Design review: an antibody Fv against a HicA family toxin

A methionine at the very start of the target chain marks this site, lying where the antibody's heavy chain (HC) and light chain (LC) meet. The target is a bacterial HicA family toxin from a type II toxin-antitoxin system. Every structure described here, and every gain, loss or neutral effect, is a computational estimate rather than a measurement.

Target sequence: MKLSLKIGPSKKMEKLVESVGWTYLRPGPGSHKIFEHPDFNYHISIPYSRKDMDKGMWNKLLKQAGLK

Starting Fv: VH: QVQLVQSGAEVKKPGSSVKVSCKASGGSLYLSVLSWVRQAPGQGLEWMGWIIPLLSTTNYAQKFQGRVIITADESSNTAYMELNSLKSEDTAVYYCAKGDAVIINPLEVDVQWGFDIWGQGTMVTVSS VL: DIVLTQTPLSLPVSLGDQASISCRSSQSLLDSDGNTQLHWYLQKPGQSPKLLIYKVSNRASGVPDRFSGSGSGTDFTLKISRVEAEDLGVYFCSQSLDYSSLTFGAGTKLELK

Predicted structure:
């Protein structure tokens, strides 16, 4: 049964990518956190301390994490 | 493989509270619907409430509203059910059970309400 | 609340028999996505419930094909083509159309004659 997913703060995105196996690697430029995953050949970068993420960034991060 | 392991049996006096834990391994509670279901001796299944951490949402059966608190700690991958103001009628086996919360697009989650993983159960006995 | 009525409450069988268990809902369980939110569980003696069938007819992982579910709207059936000893226990139907108030049927005990 389908329920609505609300766009959340940076911490919600961090929990989300961690729940599918992404781990914090290091700080990134521009107040970002860099995450890695053994099954992906790229890193993802999540903005630090954003209260509300913009819809485009939220969607991009979901796709990058393999969550769509 | 995903497993749910619950805390051990408890004996409680009327008017007290109990807090049962449910630790997940092999899967994330954050991407789950986690439900608590109880069964009194010789009786059927009674739903108490659920939590969906991804959606920051809890829901309680009306019978337990005001007495039950369901929480999840994502860092320990553990859910809790606290039942307050215990009565002898609360003597039961308490189960945690889960289904998946699957992101299908950026705005929707498909929640699987057929619970495919169950904990072993926790006997709570309320007697004076 | 959505009431689920199971019949029979007790079903004595011999091993190898076909068994049929009914679940009737007080209202339609069809959701707006075209899915019917009716599930079946088996609870063997001394064990936790185990999901057998979800959304009417979908077998859960590891469930043998001798189990099948059918029905629509308000009337649902679980069938076991040839009962084995490991199938004995109590069968519960459950609905999730109203996910704010999940309910179970009273159970059907499948037991040897």
């Amino acid at each position: 049964m389908k329920l609505s997913l609300k766009i959340g703060p940076s911490k919600k995105m961090e929990k989300l990518v961690e729940s599918v196996g992404w781990t914090y690697l290091r700080p990134g430029p521009g107040s970002h956190k860099i995450f890695e995953h053994p099954d992906f050949n790229y890193h993802i970068s999540i903005p630090y301390s954003r209260k509300d993420m913009d819809k485009g960034m939220w969607n991009k991060l979901l796709k990058q994490a393999g969550l769509k | 493989q995903v497993q749910l392991v619950q805390s051990g049996a408890e004996v409680k006096k009327p008017g007290s509270s109990v807090k049962v834990s449910c630790k997940a391994s092999g899967g994330s509670l954050y991407l789950s619907v986690l439900s608590w279901v109880r069964q009194a001796p010789g009786q059927g299944l009674e739903w108490m409430g659920w939590i969906i951490p991804l959606l920051s949402t809890t829901n309680y059966a009306q019978k337990f509203q005001g007495r039950v608190i369901i929480t999840a700690d994502e860092s320990s991958n553990t859910a809790y059910m606290e039942l307050n103001s215990l009565k002898s009628e609360d003597t039961a086996v308490y189960y945690c059970a889960k289904g998946d919360a699957v992101i299908i697009n950026p705005l929707e989650v498909d929640v699987q309400w057929g619970f495919d993983i169950w904990g072993q159960g926790t006997m709570v006995t309320v007697s004076s | 609340d959505i009431v689920l009525t199971q019949t029979p409450l007790s079903l004595p069988v011999s091993l190898g028999d076909q068994a049929s268990i009914s679940c009737r809902s007080s209202q339609s369980l069809l959701d707006s996505d075209g899915n019917t939110q009716l599930h079946w569980y088996l609870q063997k003696p001394g064990q936790s419930p185990k999901l057998l069938i979800y959304k009417v007819s979908n077998r859960a992982s590891g469930v043998p094909d001798r189990f099948s579910g059918s029905g629509s709207g308000t009337d649902f059936t679980l069938k076991i083509s040839r009962v084995e000893a490991e199938d004995l226990g109590v069968y519960f139907c459950s609905q999730s159309l109203d996910y704010s108030s999940l309910t179970f049927g009273a159970g059907t005990k499948l037991e040897l004659k």

Numbering is sequential along each chain and follows no antibody scheme. Binder residues carry HC or LC, and residues without a prefix are the target's. Each design is made from the best one so far, called the parent.

In the starting model, CDR-H3 runs along the target's first strand, with HC L107, HC V109 and HC V111 making backbone hydrogen bonds to L5, L3 and M1. CDR-H1 and CDR-H2 meet the helix bearing K12, K15, L16 and S19, while LC loops gather around M1, K2 and L3.

Design 1. Predicted binding by the HC L55→H + LC Y99→F design resembles that of the parent. The histidine in CDR-H2 keeps L3 but loses L5, and the phenylalanine in CDR-L3 keeps M1 but loses L3. HC D110 and LC Q37 also let go of M1. In exchange, HC I52 reaches L3, HC W113 reaches M1, and LC D33 trades packing against K2 for a salt bridge. These shifts may cancel out, and the parent stays.

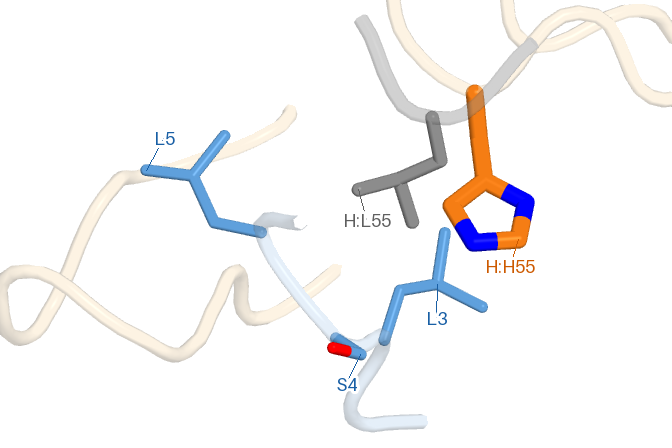
HC L55→H beside target L3, S4 and L5, with the old side chain gray, the new one orange and target residues blue. Each close-up shows one of several predicted models, with close polar atoms joined by dashes; the discussion ignores those that don't recur across predictions.

Design 2. On a quick pass, HC I103→L + LC Y99→K seems to hurt predicted binding. In the parent, HC I103 of CDR-H3 rests against L5 and L16, and LC Y99 covers M1 and L3. The design cannot be placed reliably on the target, so its contacts are unknown. A charged lysine may suit that nonpolar patch poorly, though the leucine's different branching could also matter. Neither change is kept.

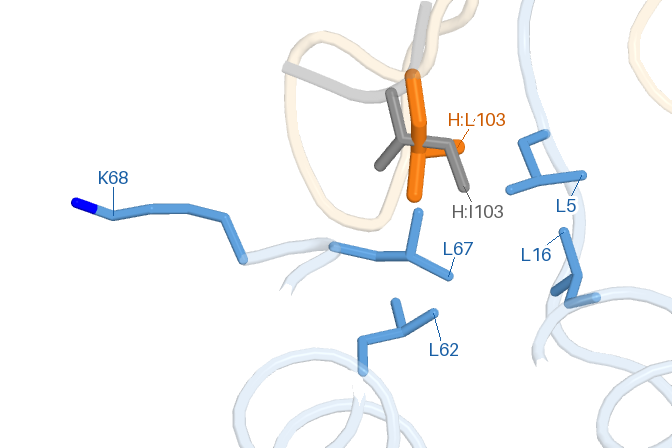
HC I103→L among target L5, L16, L62, L67 and K68.

Design 3. Model output for HC L31→I + HC L107→Y indicates improved binding. HC residue 31, in CDR-H1, touches S19 before and after. The tyrosine in CDR-H3 preserves the backbone bond to L5 and adds both packing and a hydrogen bond with K55. Tyrosine suits a lysine neighbour, offering a ring to its carbon chain and a hydroxyl to its polar tip. That is the likelier source of the gain, though neither change is tested alone. Both carry forward.

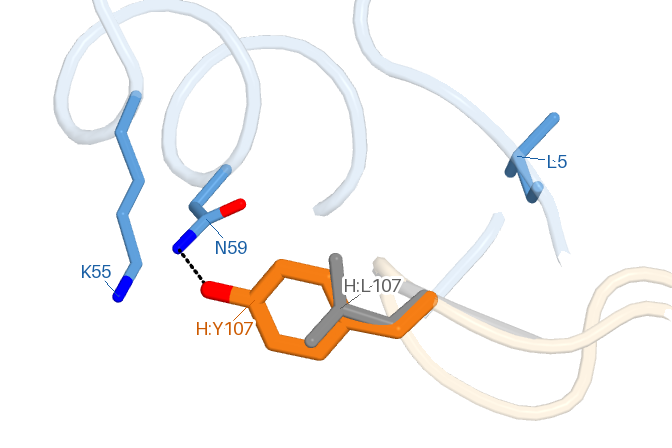
HC L107→Y with target L5, K55 and N59.

Design 4. The HC N105→D + HC Y107→H design shows much poorer predicted binding. HC residue 105, in CDR-H3, only grazes L5 and K68 in either form. The histidine retains the backbone bond to L5 and still leans on K55, but no longer hydrogen-bonds to it. A shorter, more polar ring may be a worse partner for this lysine, although the visible loss is small for so large a drop. The parent stays.

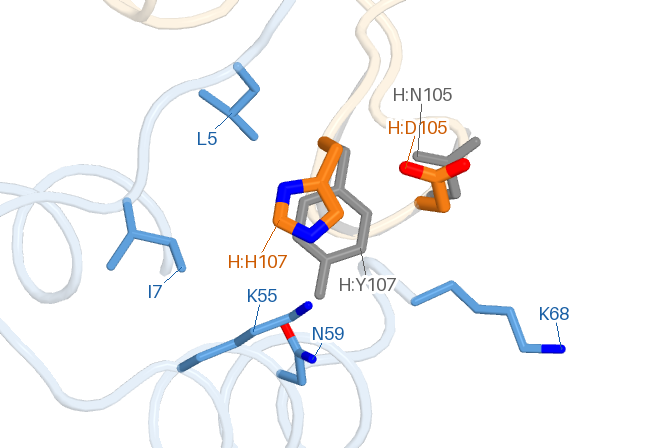
HC N105→D + HC Y107→H near target L5, I7, K55, N59 and K68.

Design 5. Carrying HC I104→D + HC V111→W, the modelled complex appears far less stable than the parent's. These CDR-H3 positions normally lie against K2 and L3 respectively, and the second also pairs with the backbone of M1. No dependable structure emerges. Aspartate might seem a natural partner for K2, but it sacrifices nonpolar surface, and tryptophan may be too bulky for the paired strands. Either could be responsible, and both are dropped.

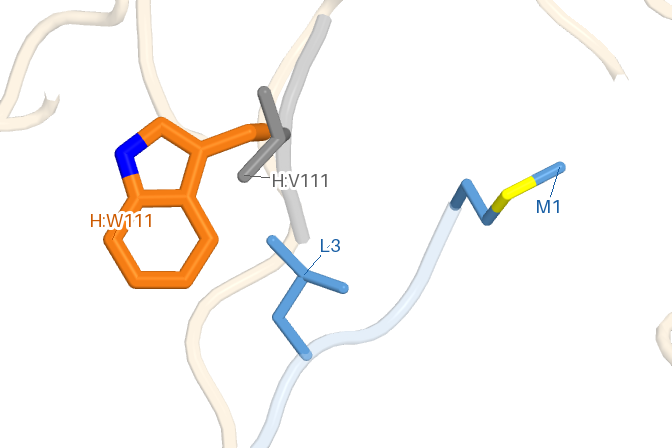
HC V111→W laid onto the parent's pose, beside target M1 and L3.

Design 6. The HC L54→V + LC L97→V pair compromises predicted affinity. HC L54, in CDR-H2, spans L5 on the strand and L16 on the helix. Valine keeps L16 and makes a backbone hydrogen bond to K12, but loses L5. Nearby, HC I103 moves from L16 to L67, HC I31 picks up L16, and LC D33 bonds to the backbone of K2. LC residue 97, in CDR-L3, remains at the fringe of M1, so the shortened HC side chain is the likelier cause. The parent stays.

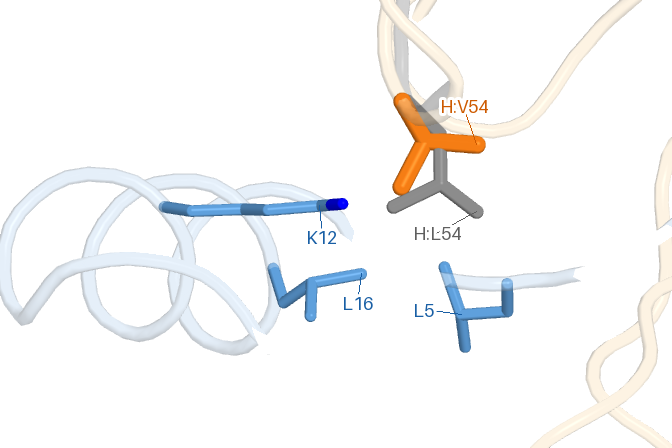
HC L54→V with target L5, K12 and L16.

Design 7. Predicted binding by the HC A101→V + HC P106→I design surpasses that of the parent. Both changes are in CDR-H3. Where proline touches N59 and L62, isoleucine lies against K55, W58 and N59. HC I103 also gains L67, and HC V109 adds packing against L3. The larger nonpolar side chain plausibly covers this helix better, and removing proline may let the loop settle. HC residue 101 has no consistent target contact in either form but could help indirectly. This design becomes the parent.

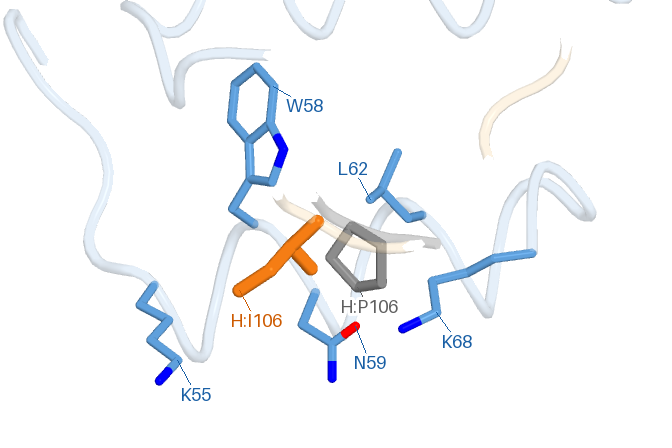
HC P106→I near target K55, W58, N59, L62 and K68.

Design 8. At first look, HC Y107→G + HC V109→I seems to hurt predicted binding severely. Glycine keeps the backbone bond to L5 but has no side chain to lay against K55, and neighbouring HC I106 loses W58. The new isoleucine reproduces the valine's backbone bond to L3 and its packing with L3 and L5. The missing ring and a more flexible loop are therefore the likelier causes, suggesting that strand pairing alone is insufficient. Neither change is kept.

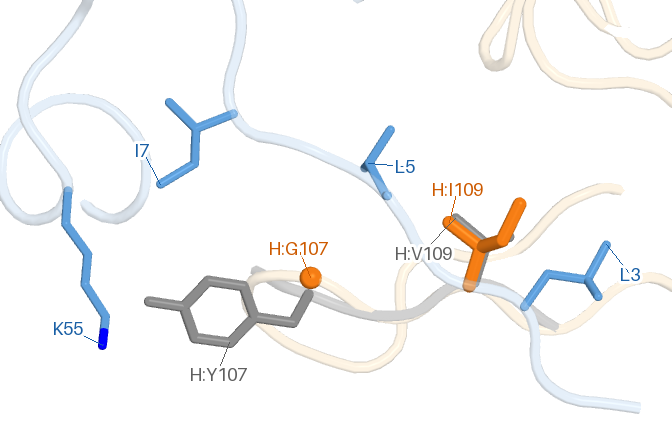
HC Y107→G + HC V109→I alongside target L3, L5, I7 and K55.

Design 9. Model output for HC L54→A + LC D31→G indicates greatly impaired binding. In the parent, the leucine bridges L5 and L16, while the CDR-L1 aspartate sits against M1. The design's placement is too uncertain to read contacts from. Trimming both side chains presumably removes packing at two separate parts of the site, and the result agrees with the earlier shortening of HC L54. The parent stays.

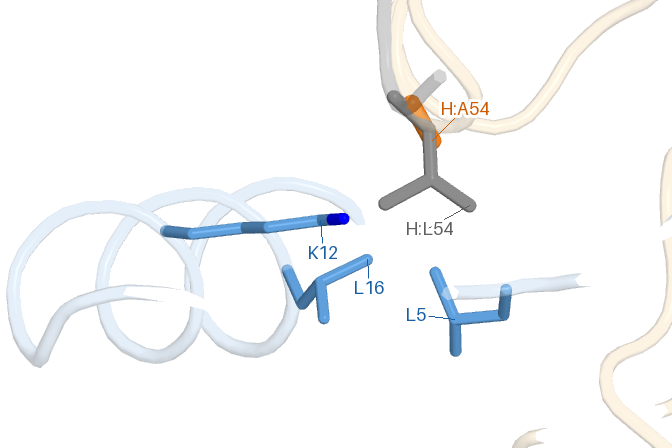
HC L54→A with target L5, K12 and L16.

Design 10. The HC Y30→M + HC D110→L design shows much poorer predicted binding. HC Y30, in CDR-H1, normally lies across K15, L16 and S19, and HC D110, in CDR-H3, hydrogen-bonds to the backbone of M1. There is no trustworthy pose to inspect. A leucine side chain cannot make that bond, and flexible methionine may cover the helix less well than a flat ring. Both changes are dropped.

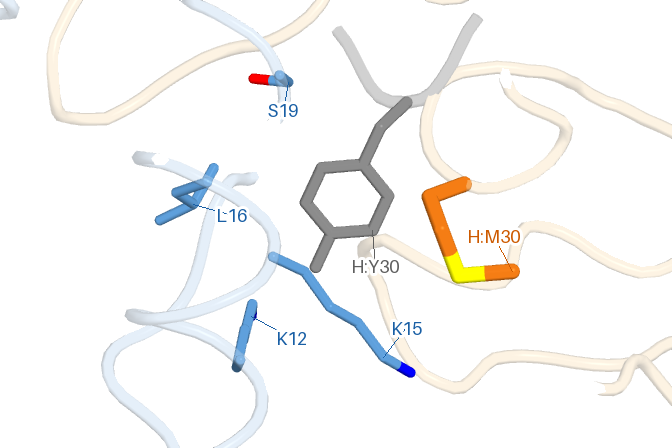
HC Y30→M beside target K12, K15, L16 and S19.

Design 11. Carrying LC Q37→D + LC L97→Y, the modelled complex appears about as stable as the parent's. The shorter aspartate in CDR-L1 largely withdraws from M1, and the tyrosine in CDR-L3 only brushes M1, as the leucine does. HC V111 also loses its backbone bond to M1. This edge of the interface seems to tolerate some loosening, but nothing is gained and the parent stays.

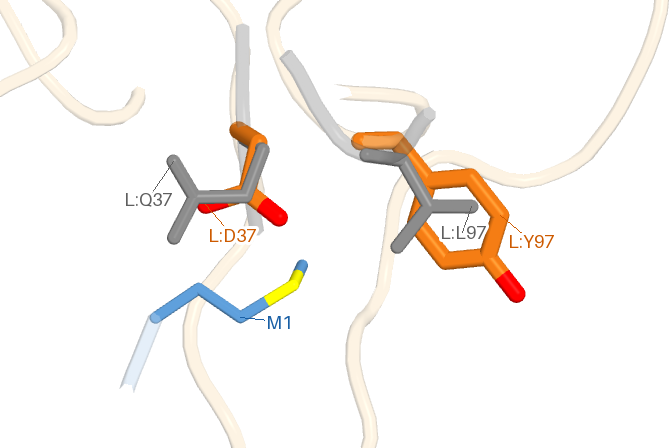
LC Q37→D + LC L97→Y around target M1.

Design 12. The HC E108→I + HC D110→V pair sharply compromises predicted affinity. In the parent's CDR-H3, HC E108 merely skims K2, L3 and L5, whereas HC D110 bonds to the backbone of M1. The model finds no convincing arrangement for this design. Valine cannot supply the side-chain bond, and removing two acids may weaken attraction to a lysine-rich site. Neither change is kept.

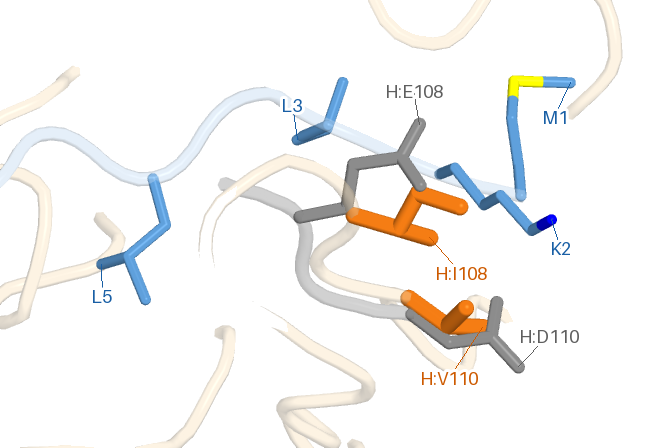
HC E108→I + HC D110→V laid onto the parent's pose, with target M1, K2, L3 and L5.

Design 13. Predicted binding by the HC N105→D + HC W113→F design surpasses that of the parent. Where the asparagine scarcely reaches L5, aspartate forms a salt bridge with K68. Phenylalanine, further along CDR-H3, maintains the tryptophan's contact with M1. HC Y107 gains I7, while HC I106 loses W58. The charge pair is a plausible explanation, though the smaller ring may contribute. The same aspartate makes no such bridge in design 4, so its value may depend on the surrounding loop. Both changes carry forward.

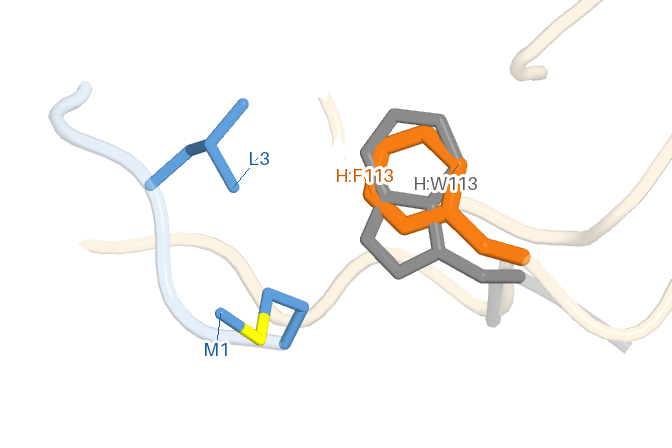
HC W113→F beside target M1 and L3.

Design 14. On a quick pass, HC L54→I + HC I106→L seems to hurt predicted binding badly. HC I54 still touches L5 and L16 and adds a backbone hydrogen bond to K12. HC L106 keeps K55 and N59 and exchanges I7 for W58. These contacts do not explain so large a loss. Branching may matter to the fit at either position, and the parent stays.

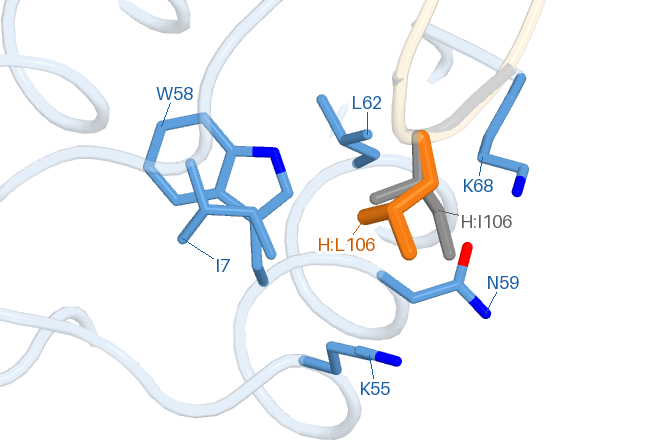
HC I106→L among target I7, K55, W58, N59, L62 and K68.

Design 15. Model output for LC L97→I + LC Y99→F indicates essentially unaltered binding. LC residue 97 again stays at the margin of M1. Phenylalanine holds M1 and gives up L3, as in design 1, which suggests that the tyrosine's hydroxyl and its reach to L3 are dispensable. The parent is retained.

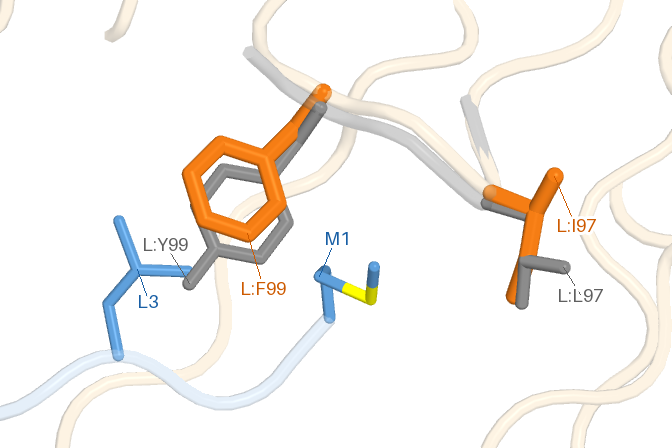
LC L97→I + LC Y99→F with target M1 and L3.

Design 16. The HC Y30→L + HC D110→P design shows far poorer predicted binding. It removes the ring that covers K15, L16 and S19 along with the acid that bonds to M1, and no reliable pose results. Proline could also distort the CDR-H3 strand between two residues that pair with the target. As in design 10, the two positions' effects cannot be separated, and both changes are dropped.

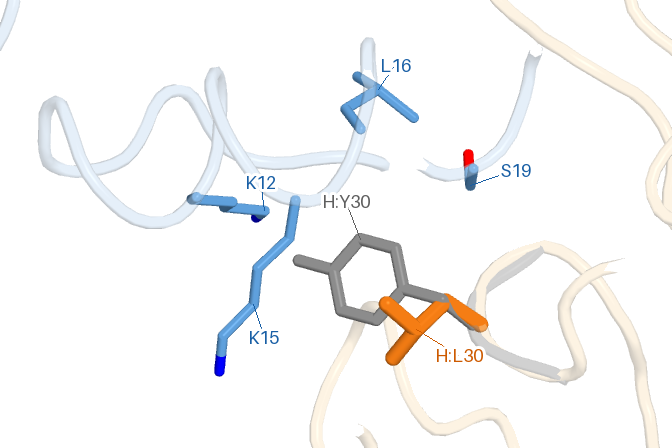
HC Y30→L laid onto the parent's pose, near target K12, K15, L16 and S19.

The best overall is design 13, which carries HC L31→I + HC A101→V + HC N105→D + HC P106→I + HC L107→Y + HC W113→F and an unchanged LC. It is predicted to bind far better than the starting Fv. Its interface is modelled with confidence and includes further salt bridges from framework HC E74 to K15 and from LC D33 to K2.

Final Fv: VH: QVQLVQSGAEVKKPGSSVKVSCKASGGSLYISVLSWVRQAPGQGLEWMGWIIPLLSTTNYAQKFQGRVIITADESSNTAYMELNSLKSEDTAVYYCAKGDVVIIDIYEVDVQFGFDIWGQGTMVTVSS VL: DIVLTQTPLSLPVSLGDQASISCRSSQSLLDSDGNTQLHWYLQKPGQSPKLLIYKVSNRASGVPDRFSGSGSGTDFTLKISRVEAEDLGVYFCSQSLDYSSLTFGAGTKLELK

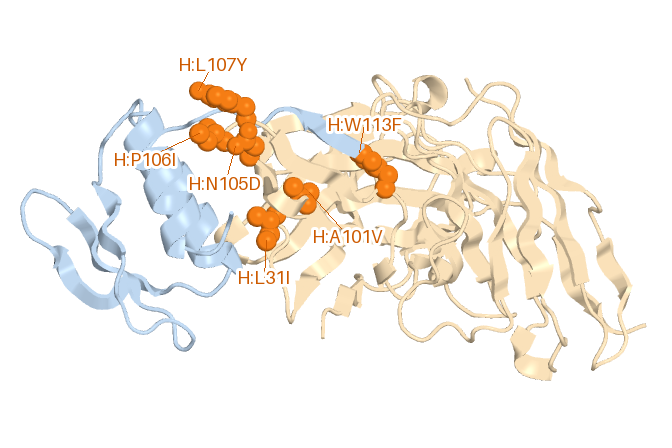
The whole final complex, with the target pale blue, the binder pale orange and side chains that differ from the start as orange spheres.

The predictions favor a binder that pairs its CDR-H3 backbone with the target's first strand and covers L3, L5 and L16 with aliphatic side chains: leucine at HC 54, isoleucine at HC 103, and valines at HC 109 and HC 111. They also favor isoleucine at HC 106 and tyrosine at HC 107 against I7 and K55, an aromatic ring at HC 30 across the helix, and aspartates at HC 105 and HC 110 for K68 and the M1 backbone. Because changes come in pairs, each single-position preference is an inference.

LC 97 appears permissive, and LC 99 accepts tyrosine or phenylalanine. The predictions argue against shortening HC 54, shrinking or removing the rings at HC 30 and HC 107, replacing the CDR-H3 acids with nonpolar residues, and putting charge or much greater bulk where nonpolar side chains meet the strand. Even swaps between leucine and isoleucine call for caution at the centre of this site.